# Reading a nanobody interface with peptide deformylase

Our target is peptide deformylase from Shewanella, an enzyme that removes the formyl group from newly made proteins. The site combines a short helix near its N-terminus, a helix near its C-terminus and neighboring loops.

The target sequence: MTQVQVAAIVTTGAEVLYRQALPVTEFNAALGELARTLMLTMEQASGVGIAAPQIGVSQRLFIVASRPNERYPDAPEMAPLLMVNPELLGHSEETEDGEEGCLSVPGTRLSIARYRWVDARWQDAQGKHHQQRLDGFIARIFQHELDHLDGITLLERIQLQERSPA

Our starting nanobody: QVQLVETGGGLVQAGGSLRLSCAASGNISSFHILGWYRQAPGKQRELVAAILLYDRTVYADSVQGRFTISRDNAKNAVYLQMNSLTPEDTAVYFCNAVYIDDDDKYKVTDYWGQGTQVTVSS

Predicted starting complex, target first:
């Protein structure tokens, strides 16, 4: 029986944050242990989501866990949701600007444009497929964590938004 | 200080191809973003393609499958291969390089070239 412990959160500069994470192909006890590690690490850091690359694991899974807190007092409450091999299937035309921070980019909060809603598909820890439209803050978390799986941090995301010459 | 110089623009018939080159005066191998943007008359500048760290590439939807961004670190150069051009691709194309200093509060330093005109005739 392996005990689950809080993992160290990697920060900008670590290669794993800039790589495209690999699909999960085995839905076994080790995946369950990884999911519990992510949960414990996110809770200790008071996060509303966390992706496996943020603890040094280049695999396509993350947790979405919206909950009201000091940084996001109007966040909807939900049970934490593990999403394995998540996909964005569709999205709204409109975006909304919103303030985002990141456990891997300490001390930074940036205004990031995200789609107002997304059609998401993912697998649970047993590999069963789920599909749902997410909106608002929950959609924002989903898109933030999906960027981590694609090697994009907030620092790259803000720069990739439309830039004007000075 | 890094200077960027674009070359390879010009006039081309619809359906044709061009290859843009961006030469940097210094080492850009560790830059977080190497990219191409374009600005058509009366429009805002928009992303065309970018290379992120570890060669992760992104493309605007309008050019996906037709354009390819690449780089040559030994030459400090970034390239944009443009195929199947249409008149809607007519714009000034700008090379952009972005350095983010993780050790200095994520300070962003970015560089832009002067631009090169691409004109696609019908």
């Amino acid at each position: 029986m392996t005990q689950v412990q809080v993992a160290a959160i990697v920060t900008t500069g670590a290669e794993v944050l800039y790589r495209q994470a690999l699909p999960v192909t085995e839905f076994n006890a080790a995946l369950g242990e990884l999911a519990r590690t992510l949960m414990l690490t996110m809770e200790q850091a008071s996060g509303v989501g966390i992706a496996a690359p943020q603890i040094g694991v280049s695999q396509r899974l993350f947790i979405v866990a919206s909950r009201p807190n000091e940084r996001y007092p109007d966040a909807p409450e939900m049970a934490p949701l593990l999403m394995v091999n998540p996909e964005l299937l569709g999205h709204s035309e409109e975006t909304e600007d919103g303030e985002e921070g990141c456990l891997s980019v300490p001390g930074t909060r940036l205004s990031i444009a995200r789609y107002r809603w997304v059609d998401a598909r993912w697998q649970d820890a047993q590999g069963k497929h789920h599909q749902q439209r997410l909106d608002g803050f929950i959609a924002r978390i989903f898109q933030h964590e999906l960027d981590h799986l694609d090697g994009i941090t907030l620092l790259e995301r803000i720069q990739l938004q439309e830039r004007s010459p000075a | 200080q890094v200077q960027l110089v674009e070359t390879g623009g010009g006039l081309v018939q619809a359906g044709g191809s061009l290859r843009l080159s961006c030469a940097a005066s210094g080492n850009i191998s560790s830059f977080h973003i190497l990219g191409w943007y374009r600005q058509a008359p009366g429009k805002q500048r928009e992303l065309v393609a970018a290379i992120l760290l570890y060669d992760r590439t992104v493309y605007a939807d309008s050019v996906q499958g037709r354009f390819t961004i690449s780089r040559d670190n030994a030459k400090n150069a970034v390239y944009l291969q443009m195929n199947s051009l249409t008149p809607e691709d007519t714009a000034v194309y700008f090379c952009n390089a972005v350095y983010i200093d993780d050790d200095d509060k994520y300070k962003v330093t970015d560089y832009w070239g002067q631009g090169t005109q691409v004109t696609v005739s019908s």

Every structure and outcome here is computed, and nothing is measured. Numbering is sequential along each chain, without an antibody scheme. Each design mutates the best binder so far, the parent, and residues belong to the binder unless I assign them to the target.

## 1. Positions 33, 54 and 102

The p.Ile33Asp/p.Tyr54Phe/p.Asp102Ser change seems, by prediction, to hurt badly. In the parent, CDR1's Ile33 rests on target Glu156, Gln159 and Leu160, and CDR2's Tyr54 on target Glu15 and Tyr18. No reliable pose emerges. Aspartate beside a glutamate may be repelled, but we cannot separate the three mutations.

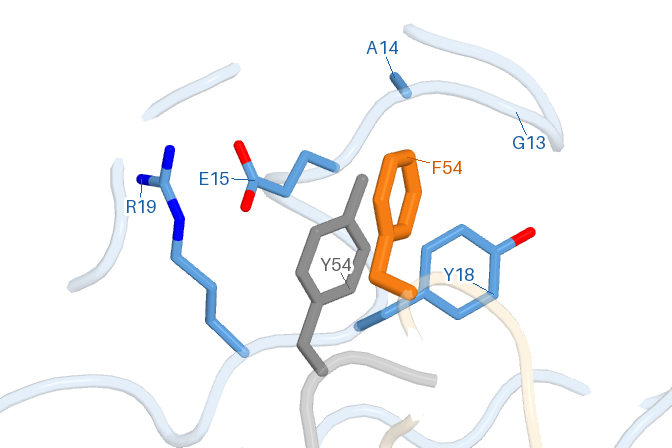
Here is p.Tyr54Phe near target Glu15 and Tyr18, with the old side chain gray, the new orange and the target blue. In every panel, a dashed line is a polar contact in that particular model; a bond that most other predictions lack is treated as absent in the text.

## 2. Positions 52 and 54

We evaluate p.Leu52Val/p.Tyr54Phe, and the predicted call is strongly unfavorable. In CDR2, Leu52 touches target Leu160, whereas valine touches target Glu156. Phe54 keeps tyrosine's partners, so the cost could lie in the shorter residue 52, the missing hydroxyl, or both.

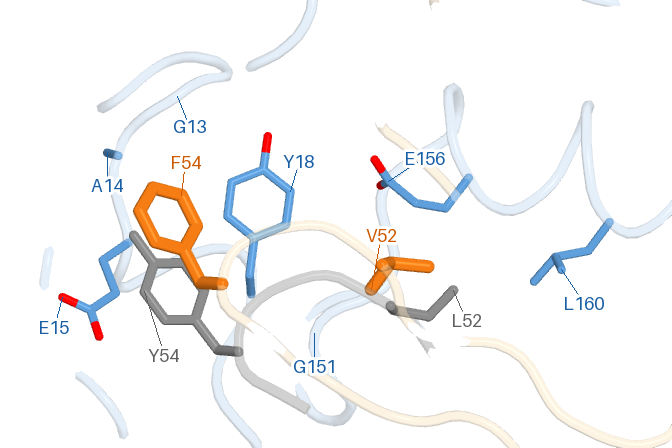
We see p.Leu52Val/p.Tyr54Phe with target Glu15, Tyr18, Glu156 and Leu160.

## 3. Positions 54, 56 and 102

After p.Tyr54Lys/p.Arg56Phe/p.Asp102Arg, the modelled binder holds on far more loosely than the parent. It finds no convincing pose. We have removed both Tyr54's ring and CDR2's Arg56, which hydrogen-bonds to the backbone of target Asp150, so blame is hard to place.

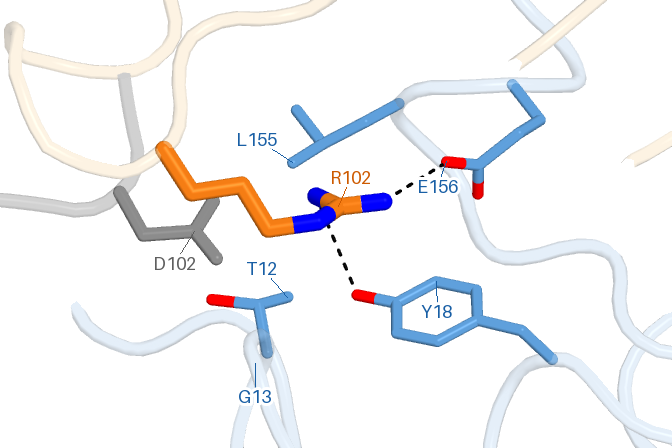
This is p.Asp102Arg beside target Thr12, Gly13 and Tyr18.

## 4. Position 53

Now, with p.Leu53Arg, predicted binding gets better. Leucine at this CDR2 position only leans on target Tyr18. Arginine keeps that packing, hydrogen-bonds to the same tyrosine and forms a salt bridge with target Glu156. Its reach and charge apparently let it link the two helices. This becomes the parent.

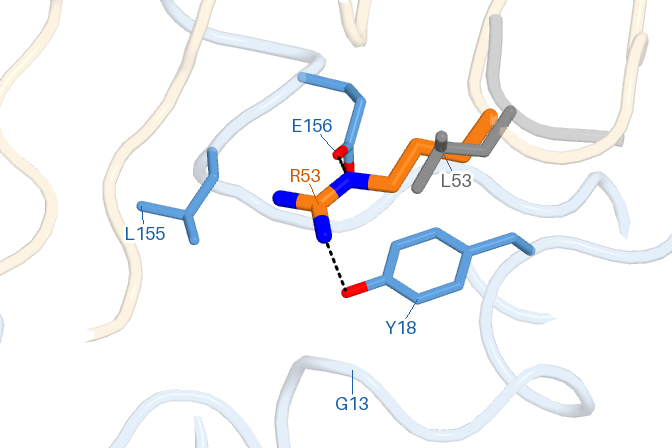
The view shows p.Leu53Arg with target Tyr18 and Glu156.

## 5. Position 54

The p.Tyr54Arg change is predicted to hurt badly. Tyrosine lies against target Glu15 and Tyr18, while arginine merely grazes target Glu162 in a different pose. Despite the acidic neighbor, a flexible positive side chain seems a poor substitute for the ring.

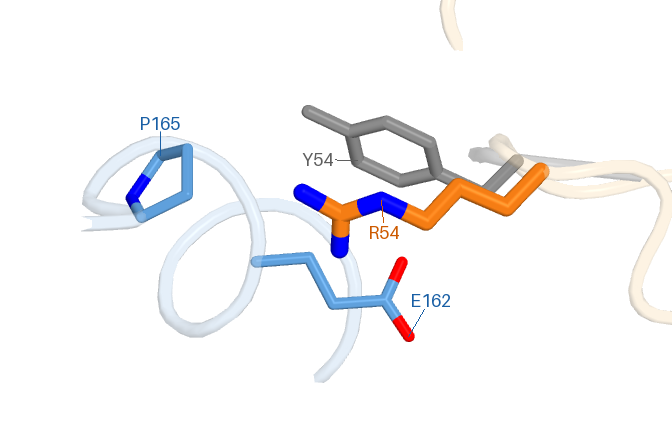
An overlay shows p.Tyr54Arg with target Glu162 and Pro165.

## 6. Positions 52, 54 and 106

For p.Leu52Arg/p.Tyr54Trp/p.Tyr106Arg, the computed call is strongly unfavorable. No dependable pose remains. Three packing residues change together, including CDR3's Tyr106, which covers target Val105, Thr108 and Leu155 in the parent. Two new charges may suit these partly hydrophobic surfaces poorly.

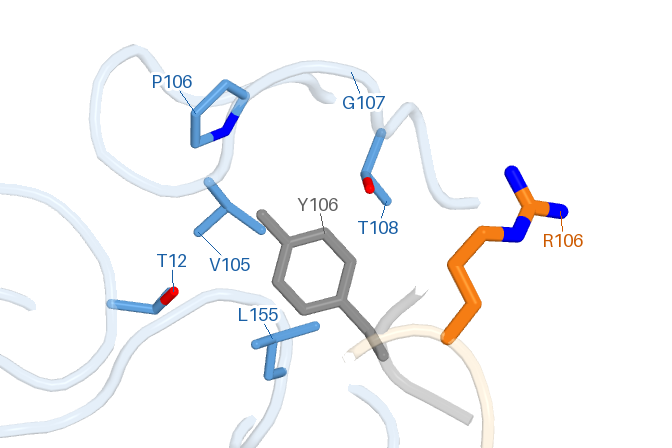
An overlay places p.Tyr106Arg near target Val105, Thr108 and Leu155.

## 7. Positions 98 and 105

After p.Val98Ser/p.Lys105Pro, the binder is expected to hold on more tightly than the parent. Both sit in CDR3. Ser98 only brushes target Gln159, where valine packed. Lys105 had no lasting partner, but proline settles on target Val105 and Leu155, which Tyr106 gives up. Asp102 also gains a backbone hydrogen bond to target Thr12. Proline may usefully shape the loop, though it is not tested alone. We carry both mutations forward.

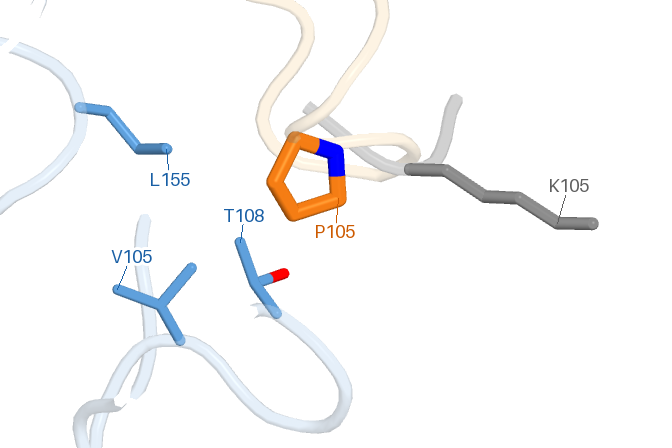
An overlay shows p.Lys105Pro with target Val105, Thr108 and Leu155.

## 8. Positions 53, 54 and 102

When it comes to p.Arg53Tyr/p.Tyr54Trp/p.Asp102Glu, predicted binding gets much worse. We have no trustworthy pose to inspect. Tyrosine cannot reproduce Arg53's salt bridge, and tryptophan may fit poorly where Tyr54 meets target Glu15, Tyr18 and now Arg19.

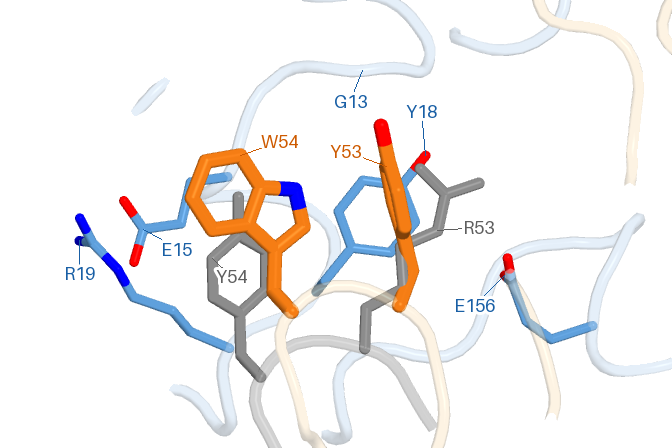
Here is p.Arg53Tyr/p.Tyr54Trp with target Glu15, Tyr18, Arg19 and Glu156.

## 9. Positions 54, 58 and 110

The p.Tyr54Glu/p.Val58Leu/p.Asp110Asn change seems very harmful in the model. The binder docks differently: residue 54 loses steady contact, and residue 58 trades target Leu160 for target Leu110. Neutral Asn110 lacks the salt bridge that CDR3's Asp110 makes with target Arg163. Any of these could contribute.

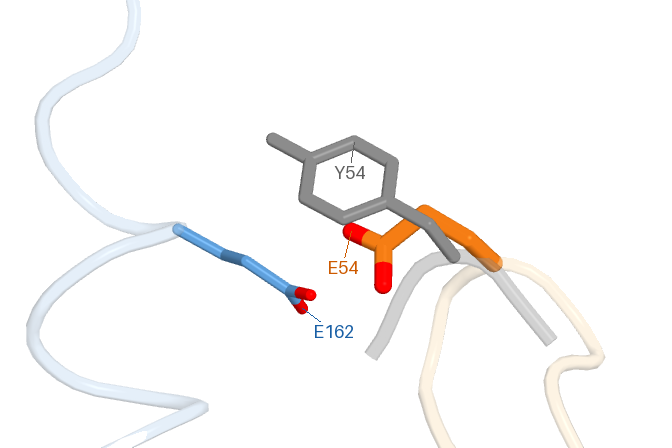
An overlay shows p.Tyr54Glu with target Glu162.

## 10. Positions 58 and 106

We evaluate p.Val58Ile/p.Tyr106Lys, and the predicted call is neutral. Ile58 in CDR2 preserves valine's hydrophobic contact with target Leu160. Lys106 gives up tyrosine's packing on target Thr108 and Leu110 and its hydrogen bond to the backbone of target Arg109. Perhaps those matter little, or isoleucine compensates. The parent stays.

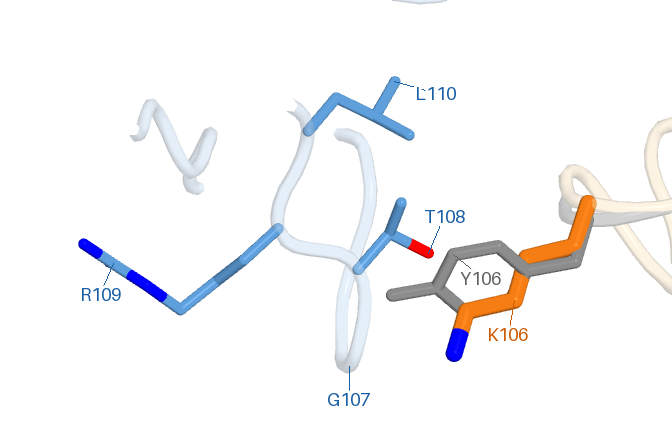
We see p.Tyr106Lys beside target Gly107, Thr108, Arg109 and Leu110.

## 11. Position 100

After p.Ile100Leu, the modelled grip is far looser than the parent's. Ile100 in CDR3 sits against target Leu155, yet with its isomer no credible pose appears. The contacts do not explain so large an effect.

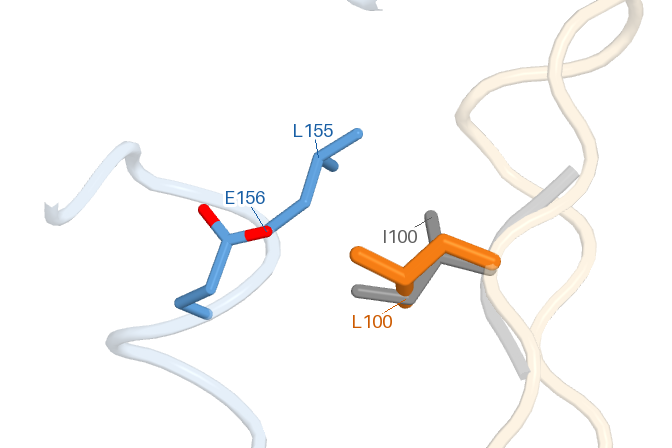
An overlay places p.Ile100Leu near target Leu155 and Glu156.

## 12. Positions 50, 53 and 56

With p.Ala50Val/p.Arg53His/p.Arg56Ser in CDR2, predicted binding gets much worse. Val50 reaches target Leu160 better than alanine does. Ser56 keeps the hydrogen bond to target Asp150 but loses target Gln20. His53, shorter and mostly uncharged, holds neither target Tyr18 nor Glu156, making it a plausible, unproven culprit.

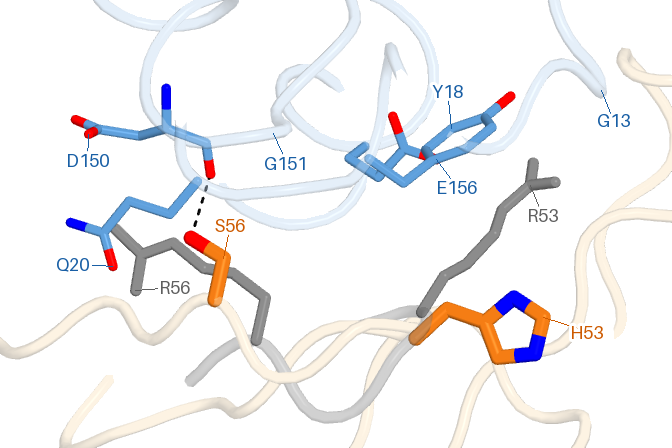
This is p.Arg53His/p.Arg56Ser with target Tyr18, Gln20, Asp150 and Glu156.

## 13. Positions 98, 99 and 100

The p.Ser98Val/p.Tyr99Arg/p.Ile100Leu change is predicted to help. Restored Val98 packs against target Gln159 and Arg163, which serine only skims. Leu100 retains target Leu155 and adds target Gln159. Residue 99 has no steady partner before or after.

Notice that this same leucine fares badly alone in design 11. Its value evidently depends on its neighbors, perhaps because valine completes a shared hydrophobic surface. This becomes the parent.

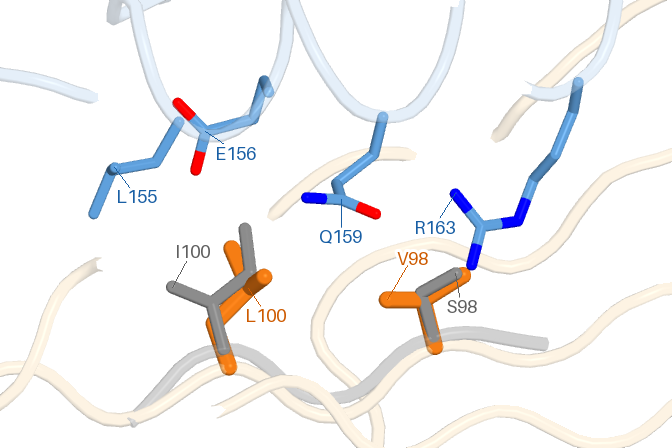
The view shows p.Ser98Val/p.Ile100Leu with target Leu155, Gln159 and Arg163.

## 14. Positions 54, 100 and 110

For p.Tyr54Met/p.Leu100Glu/p.Asp110Glu, the computed call is strongly unfavorable. The pose is left unresolved. Methionine removes the ring, Glu100 puts charge where leucine meets target Leu155, and Glu110 lengthens the partner of target Arg163. Their separate costs are unknown.

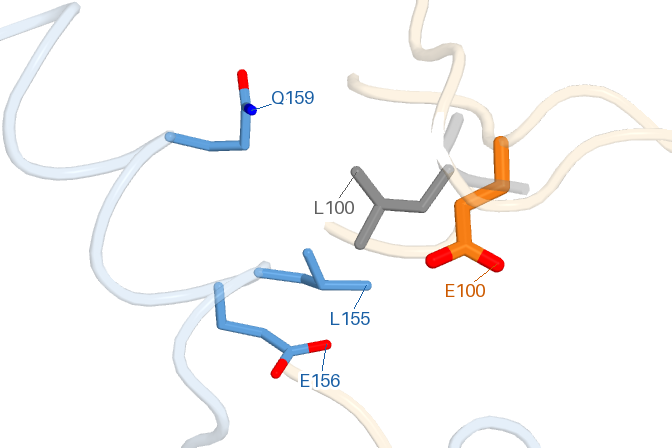
An overlay places p.Leu100Glu near target Leu155, Glu156 and Gln159.

## 15. Position 52

After p.Leu52Ala, the binder is expected to hold on far more loosely than the parent. Leucine now nestles against target Ile152 and Glu156. Alanine reaches neither, and the pose shifts. As with valine earlier, a shorter side chain may leave this space underfilled.

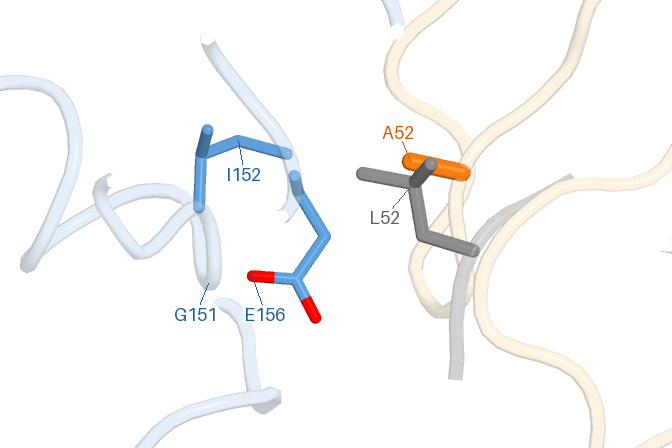
Here is p.Leu52Ala with target Gly151, Ile152 and Glu156.

## 16. Positions 56 and 110

When it comes to p.Arg56Leu/p.Asp110Gln, predicted binding gets much worse. Leu56 has no side-chain donor for target Asp150, and Gln110 has no charge for target Arg163. In a different pose, Gln110 meets target Gly13 and Tyr18 instead. These two polar contacts may normally help orient the binder.

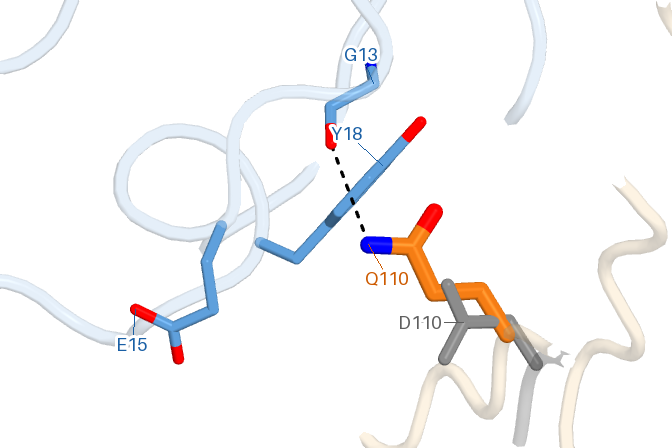
An overlay shows p.Asp110Gln with target Gly13, Glu15 and Tyr18.

## 17. Position 54

The p.Tyr54Asn change seems to hurt badly in the model. Asparagine hydrogen-bonds to target Glu162 in a different pose, abandoning target Glu15, Tyr18 and Arg19. Since the phenylalanine and tryptophan designs also fare poorly, albeit with other mutations, tyrosine's particular shape and hydroxyl may both matter.

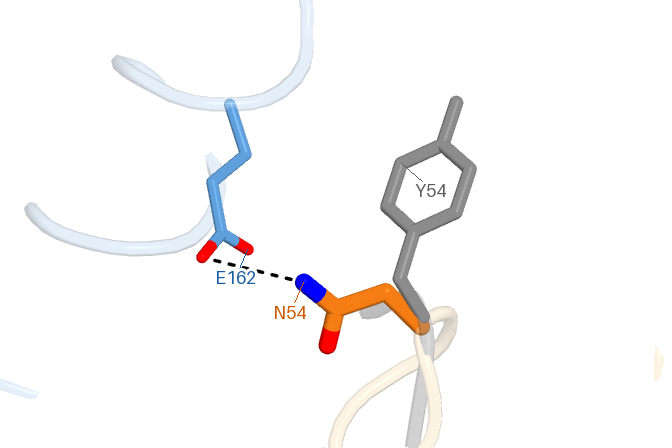
An overlay shows p.Tyr54Asn with target Glu162.

## 18. Position 100

We evaluate p.Leu100Lys, and the predicted call is strongly unfavorable. Lysine exchanges packing on target Leu155 and Gln159 for a salt bridge with target Glu156, while Arg53 loses its own bridge to that glutamate. The new charge appears to displace a useful partner while sacrificing hydrophobic contact.

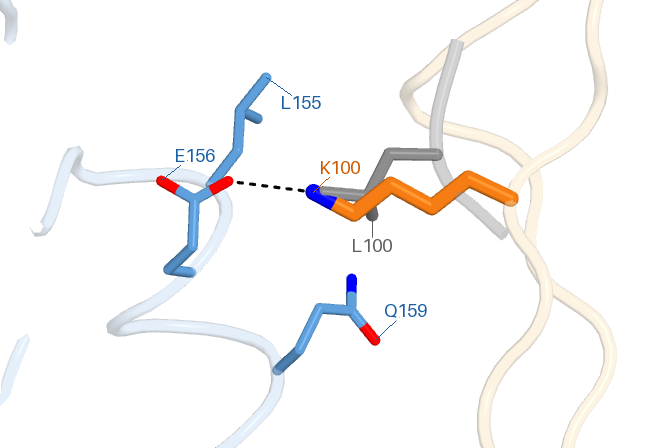
We see p.Leu100Lys with target Leu155, Glu156 and Gln159.

## What this target wants

The best binder is design 13, predicted to bind far better than the start, with a confidently modelled interface. It carries p.Leu53Arg/p.Tyr99Arg/p.Ile100Leu/p.Lys105Pro.

Its sequence: QVQLVETGGGLVQAGGSLRLSCAASGNISSFHILGWYRQAPGKQRELVAAILRYDRTVYADSVQGRFTISRDNAKNAVYLQMNSLTPEDTAVYFCNAVRLDDDDPYKVTDYWGQGTQVTVSS

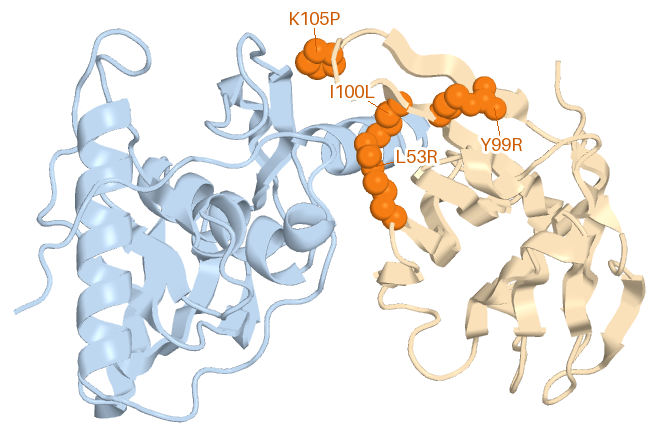
The whole complex shows the target pale blue, the binder pale orange and side chains that differ from the start as orange spheres.

In CDR2, the predictions favor leucine at 52 against target Ile152, arginine at 53 linking target Tyr18 and Glu156, and tyrosine at 54 across target Glu15, Tyr18 and Arg19. In CDR3, they favor hydrophobic Val98, Leu100 and Pro105 over the patch formed by target Val105, Leu155 and Gln159, with the caution that these arrive in combinations.

Also from combined mutations, they support keeping hydrophobic Ile33, Arg56 for the backbone of target Asp150, and Asp110 for target Arg163. Positions 58 and 106 look more forgiving. The predictions argue against shortening residue 52, replacing Tyr54, or putting charge at 100, even when that charge buys a salt bridge.